User: The target is the control of competence regulator ComK, YlbF/YmcA, from unclassified Lachnospiraceae.

Target sequence: MTDLTSMSNQVVEAIRNTPEYAEFIRLLNKLREDPELYRRVDEMRDKNFLIQQGDIGDPYDMMDALTNEYEDVINNKSVGEFINAEVALCRMIHEFNRNVTAGLEIE

Starting minibinder: QSSYRSYYQPRMQFPRYSFNYSLLKGVRYIVRRRNRGSSDPLSEEIEELMEKLIENADEFDYQDVVEFYNKVKESGGDKKKIIRLMRELLEQ

Folding the sequences together gives this model.
């Protein structure tokens, strides 16, 4: 167990040293320079998380309401850059997870 | 309702699911509603393409996923148009 913990910490440090992580942090900090926009992005992300959980109402109606309420945020260039950086980092983490599960051969 | 996310769920300092995933899941709900009870070949193809889109959610540019979402909302029940939109996004 301690060996897995040590290896996990090494994976975290490896991720921290990627250009994907650096770009995500850079864009997050840039977004924080506009506190009202940052607040609205954070609200949008929270509502999106609740929709993903699937325990509040009709997911389609909830997602439609979300995209209408946050249309200006969703179409904002700086927000789009930030979200793309988040997606790129997600892709990297999902690939790592997929490699681990494939390596265990339990599929 | 006293389950605080930070106390009772696995902590993720980074979002577990991207916004692309959320938008694509939203599309899946739209098409499943429109195709409820349907088992024709176009509906089956939509399901197959939808699963490929969700599996590859993080491979797409965010703005393209937003555009795709809006176009599916506007398409109504035109299954051939939806299939074309899905194929176009997958080819990016």
């Amino acid at each position: 167990m301690t060996d897995l913990t040590s290896m996990s910490n090494q994976v975290v440090e490896a991720i921290r040293n990627t250009p994907e992580y650096a770009e995500f942090i850079r864009l997050l900090n840039k977004l924080r320079e506009d506190p009202e926009l940052y607040r609205r992005v954070d609200e949008m992300r929270d509502k999106n998380f609740l929709i993903q959980q699937g325990d509040i109402g009709d997911p389609y109606d909830m997602m439609d309401a979300l995209t209408n309420e946050y249309e200006d945020v969703i179409n904002n260039k700086s927000v789009g850059e930030f979200i793309n950086a988040e997606v790129a980092l997600c892709r990297m983490i999902h690939e790592f997870n997929r490699n681990v599960t494939a390596g265990l051969e339990i599929e | 309702q006293s389950s605080y996310r930070s106390y009772y769920q696995p902590r993720m300092q980074f979002p577990r699911y991207s916004f692309n995933y959320s938008l694509l899941k939203g599309v899946r709900y739209i098409v499943r509603r429109r195709n409820r009870g349907s088992s024709d070949p176009l509906s089956e193809e939509i399901e197959e393409l939808m699963e490929k889109l969700i599996e590859n959610a993080d491979e797409f540019d965010y703005q393209d996923v937003v555009e795709f979402y809006n176009k599916v909302k506007e398409s109504g029940g035109d299954k051939k148009k939806i299939i074309r939109l899905m194929r176009e996004l997958l080819e990016q």

Advisor: Every structure and change in binding described here is predicted, not measured.

User: I'm tempted to drop the trial with Q9I, F19Y and D61Y. Would I miss a better binder?

Advisor: No, predicted binding declines. Binder Phe19 starts against target Met44, Asn48, Leu66 and Ile83, and binder Asp61 hydrogen-bonds to target Asn84. A hydroxyl may suit that mostly greasy patch poorly, but the variant has no reliable placement to confirm this.

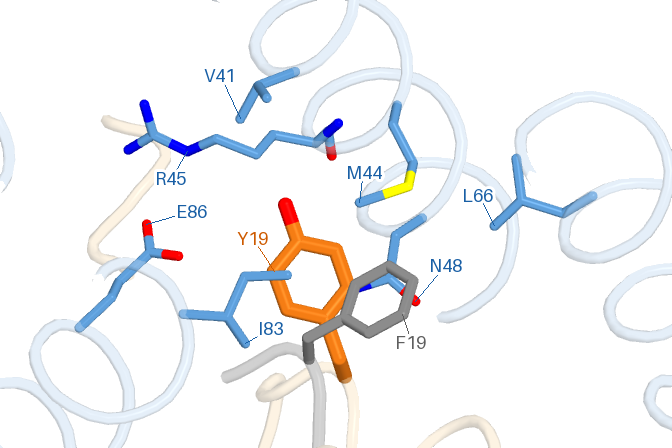
F19Y, with the old side chain gray, the new one orange, and target residues including Met44, Leu66 and Ile83 blue. These views use one predicted model apiece and draw its polar contacts as dashes; the text follows the consensus of the predictions, so the two can differ.

User: True or false: P15W with I30E weakens binding.

Advisor: True, as modelled. Binder Pro15 grazes target Arg45, Glu86 and Cys90, whereas Trp15 rests on target Asn97. Binder Glu30 keeps Ile30's contact with target Tyr60, though a charge against that ring may be costly.

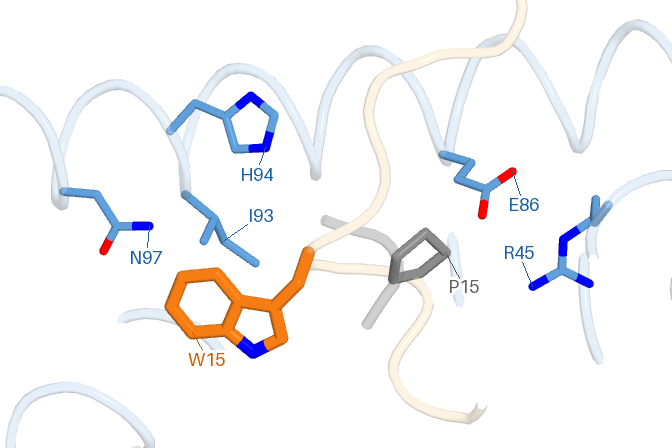
P15W with target Arg45, Glu86 and Asn97.

User: Characterise the outcome of S18A, F19Y and Y29R.

Advisor: Impaired predicted binding, with no dependable pose. Binder Ser18 originally makes little contact, while Tyr29 leans on target Tyr60. F19Y again accompanies a loss, but its share is unknown.

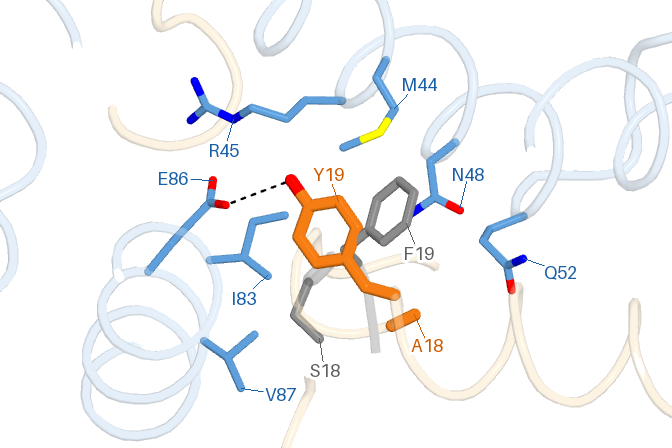
F19Y and S18A with target Met44, Gln52, Ile83 and Val87.

User: What is the net effect of R5Y, F14L and Y62R?

Advisor: A large predicted loss. Binder Arg5 has no steady partner, but Phe14 meets target Leu89, Cys90 and Ile93, and binder Tyr62 meets target Gly80 and Ile83. Removing both rings probably costs hydrophobic packing, though the new arrangement is uncertain.

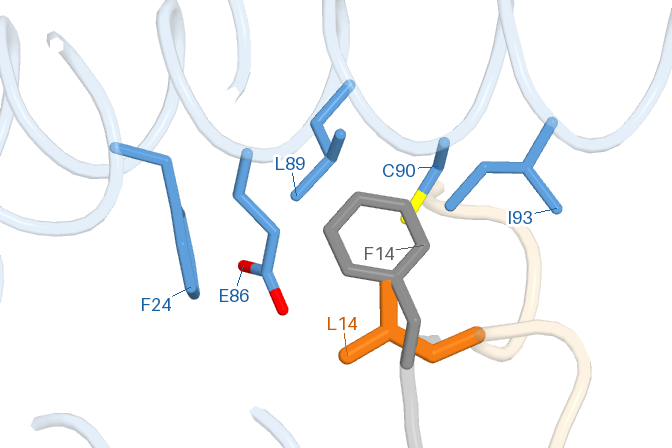
F14L with target Leu89, Cys90 and Ile93.

User: Say what S18A with K73L does to the interaction.

Advisor: It loosens the modelled interaction. Binder Lys73 forms a salt bridge with target Asp64, which leucine cannot do. That is a plausible cause, but the variant cannot be placed confidently.

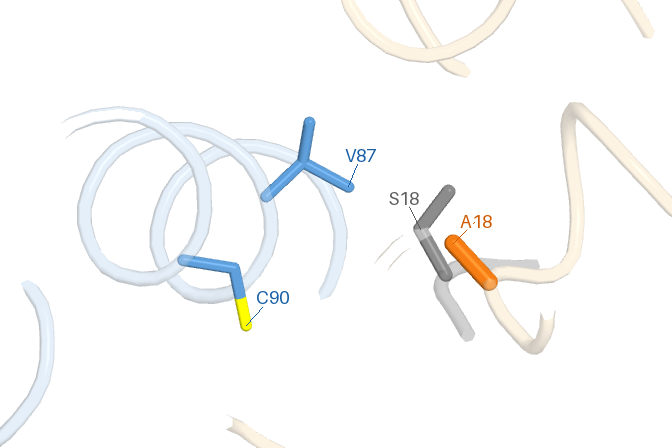
S18A with target Val87 and Cys90.

User: Would dropping Y17N with S22T mean missing a better binder?

Advisor: No, it is predicted to bind about the same. Binder Asn17 only brushes target Gln52, where the tyrosine packed. Binder Thr22, another small hydroxyl residue, preserves serine's hydrogen bonds to target Asn48 and Gln52 and reaches Met63 in a shifted pose.

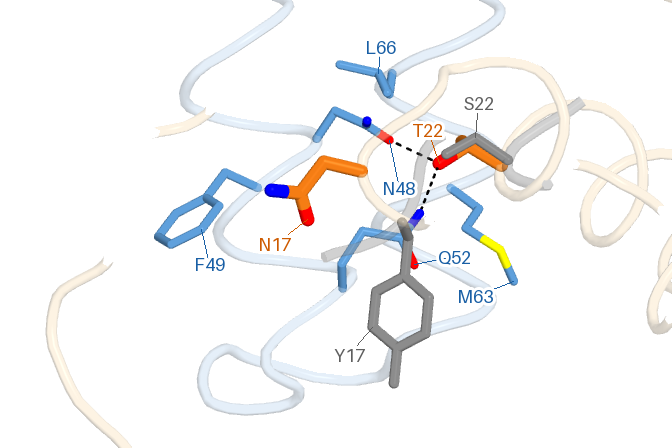
S22T and Y17N with target Asn48, Gln52 and Met63, the old binder overlaid on the new pose.

User: True or false: K25L, F60L and Y62K weaken binding.

Advisor: True, predicted binding is far weaker, and no trustworthy pose emerges. Binder Lys25 and Phe60 start with little or no contact, so suspicion falls on replacing the Tyr62 ring with a charge beside target Ile83.

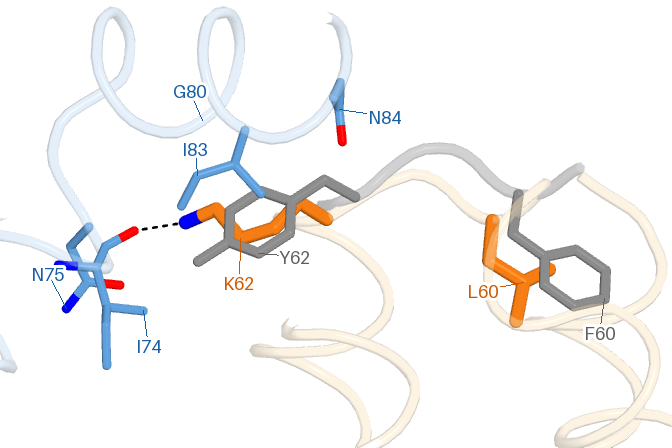
Y62K and F60L with target Gly80, Ile83 and Asn84.

User: Characterise the outcome of N20H with N70R.

Advisor: Greatly improved predicted binding, making this the working design. Binder His20 keeps Asn20's packing on target Val87 and adds a hydrogen bond to target Asn84; its ring offers both a flat face and polar nitrogens. Binder position 70 has no steady contact before or after, so His20 is the likelier contributor, though it is not isolated. The pose also shifts, bringing binder Tyr17, Phe19 and Lys25 to target Phe49, Ile74 and Gln52, respectively.

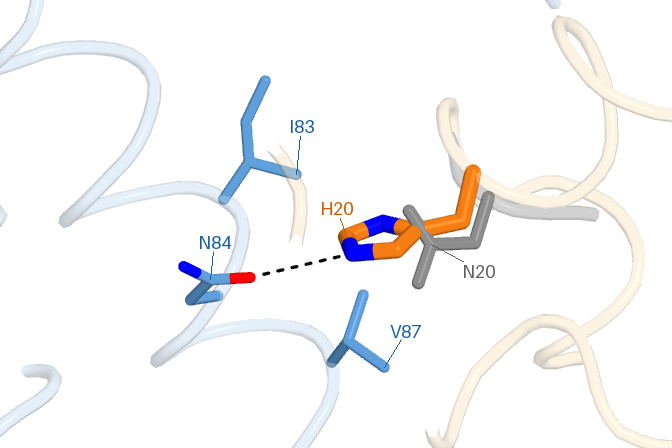
N20H with target Ile83, Asn84 and Val87.

User: What is the net effect of F19L, Y62S and K73E on the working design?

Advisor: A large computed loss. Binder Leu19 only skims the patch Phe19 occupied, and Ser62 loses tyrosine's packing and hydrogen bond with target Ile74. Binder Glu73 replaces the salt bridge to target Asp64 with likely repulsion.

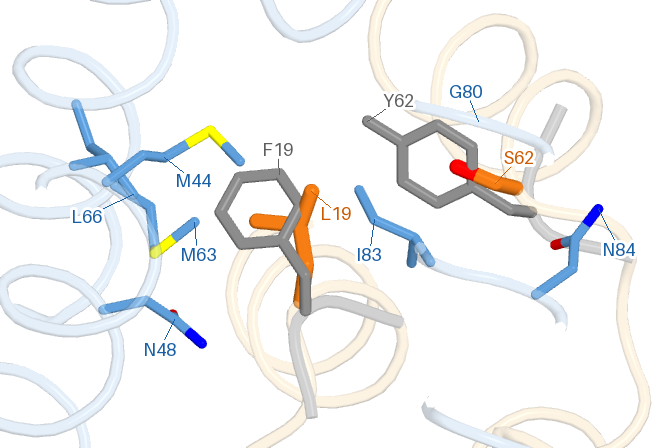
F19L and Y62S with target Met44, Leu66, Gly80 and Ile83.

User: Say what F14N, Y62F and Y69F do to the interaction.

Advisor: They tighten it in the prediction, and all are carried forward. Binder Phe62 gives up a hydrogen bond but still packs against target Ile74 and Ile83, suggesting the ring matters more than the hydroxyl. Binder position 69 moves from target Thr67 to Tyr60, Met63 and Asp64, where aromatic and methionine neighbours may suit phenylalanine. Binder position 14 makes only glancing contact either way.

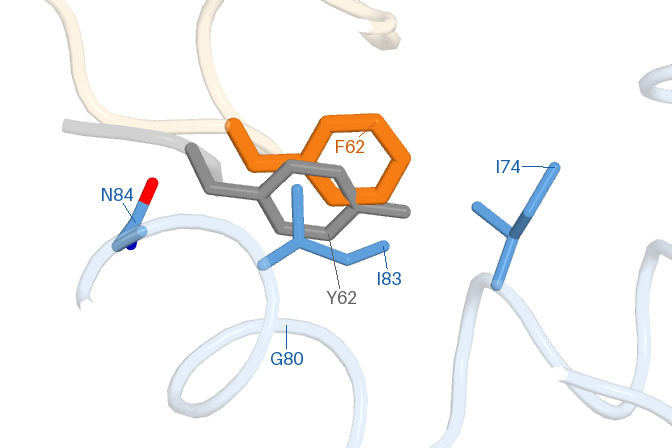
Y62F with target Ile74, Ile83 and Asn84.

User: If I drop N14K, L23M and K73L, do I miss a better binder?

Advisor: No, expected binding declines. Binder Leu73 still touches target Tyr60 but loses the Asp64 salt bridge, again suggesting that charge helps. Binder Met23 sits more loosely on target Met63 than leucine did, and binder position 14 loses its faint contacts.

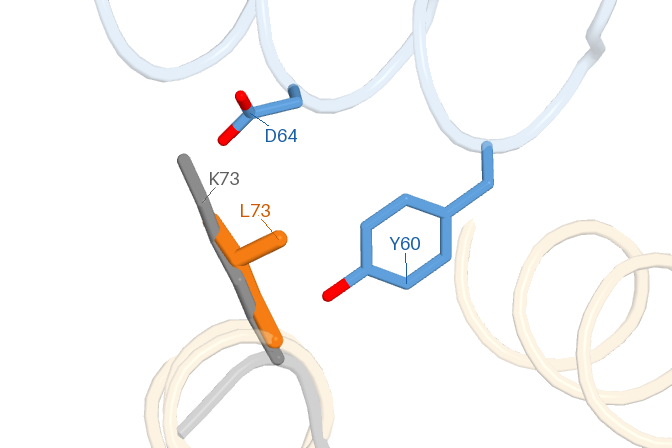
K73L with target Tyr60 and Asp64.

User: True or false: S22M with D58K weakens binding.

Advisor: True, by a large predicted margin. Binder Met22 touches more of the target but forfeits serine's hydrogen bonds to target Asn48 and Gln52, and may crowd the site. Binder Lys58 puts a positive charge beside target Arg91, where aspartate made a salt bridge.

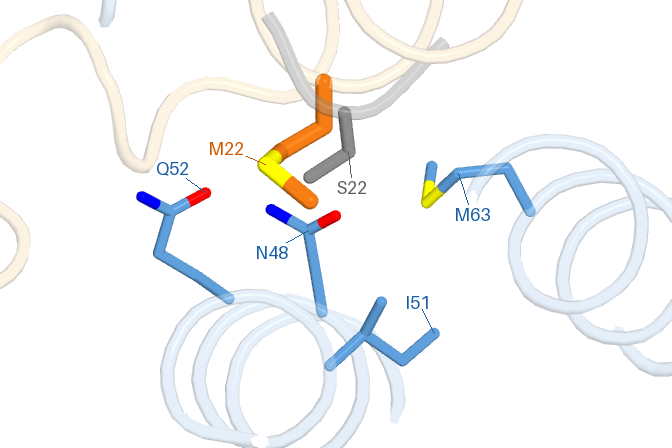
S22M with target Asn48, Ile51, Gln52 and Met63.

User: Characterise the outcome of S22Q, D58Y and D61N.

Advisor: Impaired binding is predicted. Binder Gln22, although polar, also loses serine's hydrogen bonds. Binder Tyr58 gives up the salt bridge to target Arg91, and binder Asn61 the hydrogen bond to target Asn84. Any of these could contribute.

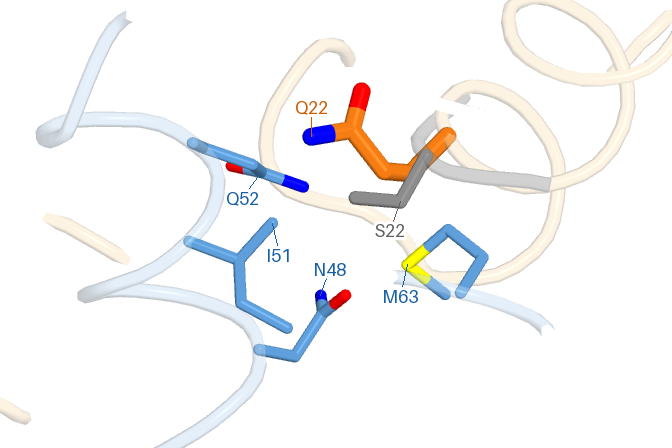
S22Q with target Asn48, Gln52 and Met63.

User: What is the net effect of S22G, I30L and P41E?

Advisor: A predicted gain, so all join the working design. The contacts don't explain it: binder Gly22 loses serine's hydrogen bonds, position 41 stays out of contact, and Leu30 meets target Tyr60 as isoleucine did. Those bonds appear dispensable, so the earlier losses involving binder position 22 may reflect bulk or the accompanying changes.

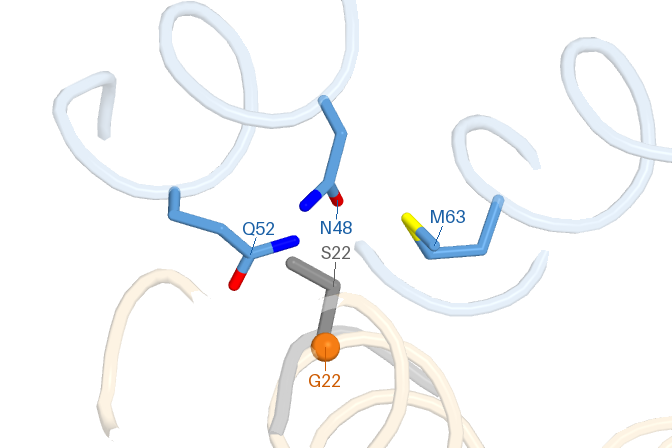
S22G with target Asn48, Gln52 and Met63.

User: Say what R5Q, M12L and F19L do to the interaction.

Advisor: Nothing notable; the modelled interaction holds. Binder Leu19 retains packing on target Met44, Asn48 and Ile83, so a ring seems optional here, and the earlier loss with F19L may owe more to Y62S and K73E. Binder Leu12 keeps target Glu86 but loses Leu89, and binder position 5 remains unengaged.

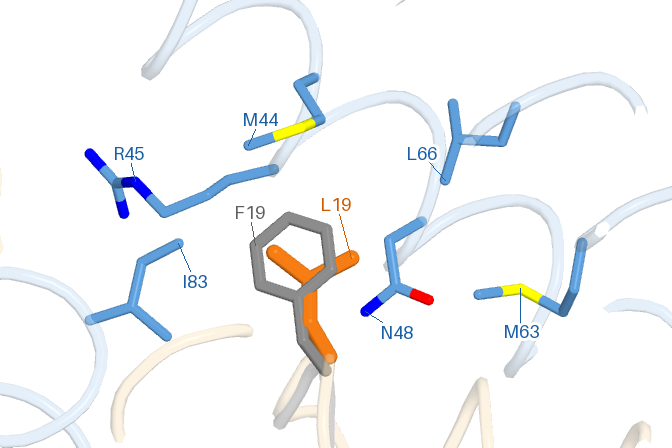
F19L with target Met44, Asn48 and Ile83.

User: I'm tempted to drop Y8K, R11P and R70K. Would I miss a better binder?

Advisor: No, predicted binding is about the same. Binder Pro11 loses arginine's salt bridges to target Asp42 and Asp46. Binder Lys70 may compensate, replacing light contacts with a salt bridge to target Asp64 and hydrogen bonds to Thr67 and Asn68. Binder position 8 finds no steady partner.

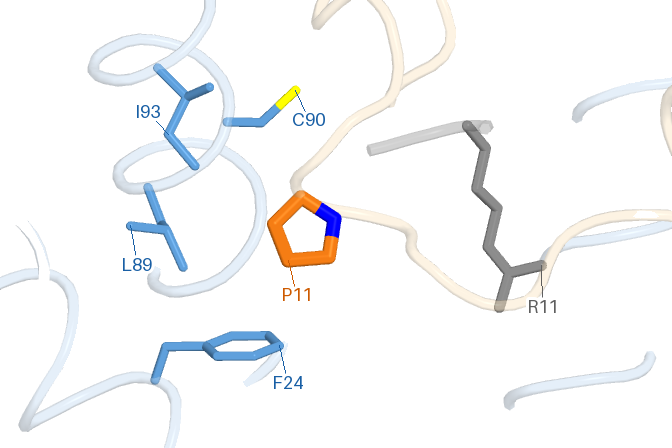
R11P with target Leu89, Cys90 and Ile93, the old binder overlaid on the new pose.

User: True or false: Q13S, G22L and R70W weaken binding.

Advisor: True, computed binding falls sharply. Binder Leu22 presses on target Asn48 and Met63, while binder Leu23 and Phe69 lose target Met63 and Tyr60, respectively, consistent with crowding. Binder Trp70 gains contacts with target Glu71 and Asn75 but could also disturb the fit. Binder Ser13 keeps the backbone hydrogen bond to target His94.

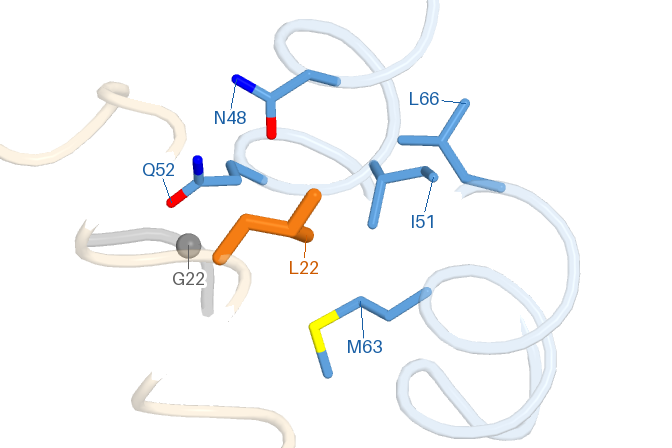
G22L with target Asn48, Gln52 and Met63.

User: Characterise the outcome of F19D, K25Q and F69I.

Advisor: Severely impaired predicted binding, in a shifted pose. Binder Asp19 gains a salt bridge to target Arg45, but loses Met44 and sits near the like-charged Glu86. Binder Gln25 loses lysine's hydrogen bond to target Gln52, and binder Ile69 retains only target Met63. The new charge pair apparently cannot repay these losses.

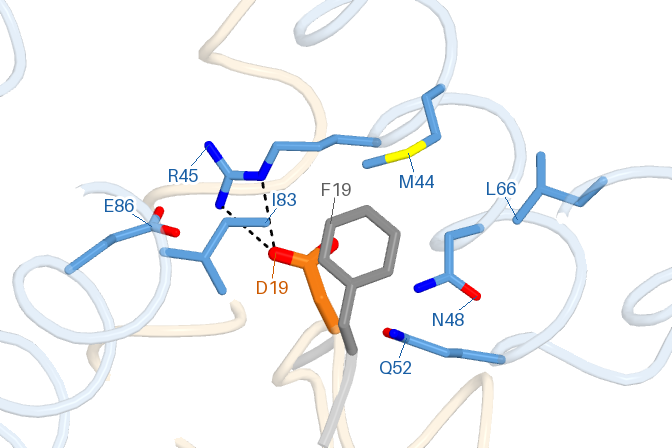
F19D with target Met44, Arg45, Ile83 and Glu86.

User: What is the net effect of Y4F, F60G and F69Y?

Advisor: A predicted loss. Binder Tyr69 gains hydrogen bonds to target Asp64 but loses packing on target Met63 and the backbone bond to Tyr60. Binder positions 4 and 60 hardly engage the target, though glycine may make the loop at 60 too flexible.

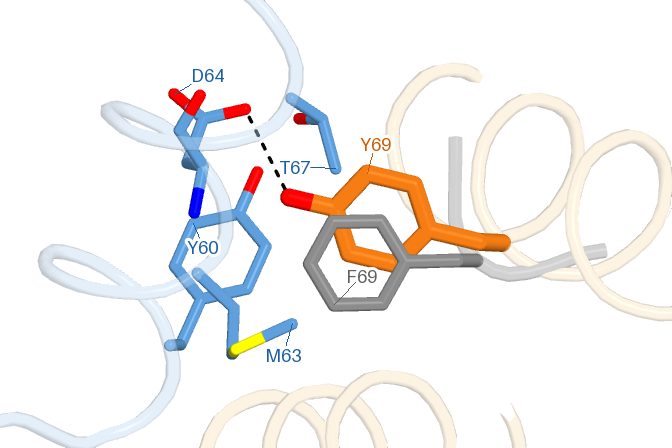
F69Y with target Tyr60, Met63 and Asp64.

User: Which design is best overall, and what does this target want?

Advisor: The best carries F14N, N20H, S22G, I30L, P41E, Y62F, Y69F and N70R. It has a confidently modelled interface and is predicted to bind far better than the start.

Final sequence: QSSYRSYYQPRMQNPRYSFHYGLLKGVRYLVRRRNRGSSDELSEEIEELMEKLIENADEFDFQDVVEFFRKVKESGGDKKKIIRLMRELLEQ

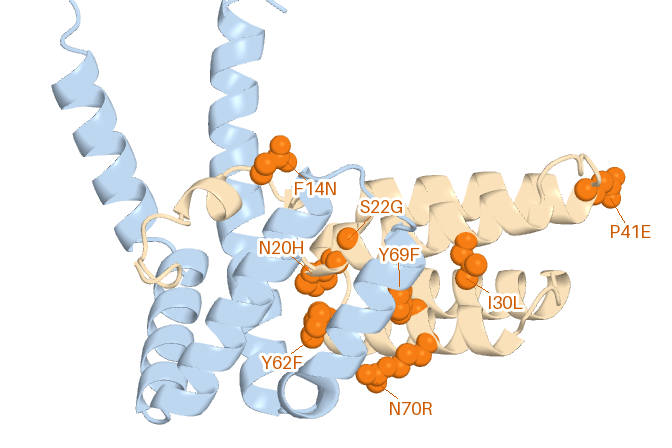
The final complex, with the target pale blue, the binder pale orange and side chains that differ from the start as orange spheres.

Because changes came in groups, each preference is an inference. The predictions favor hydrophobic anchors: binder Phe19, or leucine, against target Met44 and Ile83; binder Phe62 against target Ile74 and Ile83; and binder Phe69 against target Tyr60 and Met63, supported by binder Leu23 and Leu30.

Around these, they favor binder His20 and Asp61 hydrogen-bonding to target Asn84, binder Asp58 pairing with target Arg91, and binder Lys73 pairing with target Asp64. Binder position 22 fares best when small.

They disfavor bulk at binder position 22, tyrosine or aspartate at 19, charged or small polar residues at 62, and removing or reversing the charges at 58 and 73.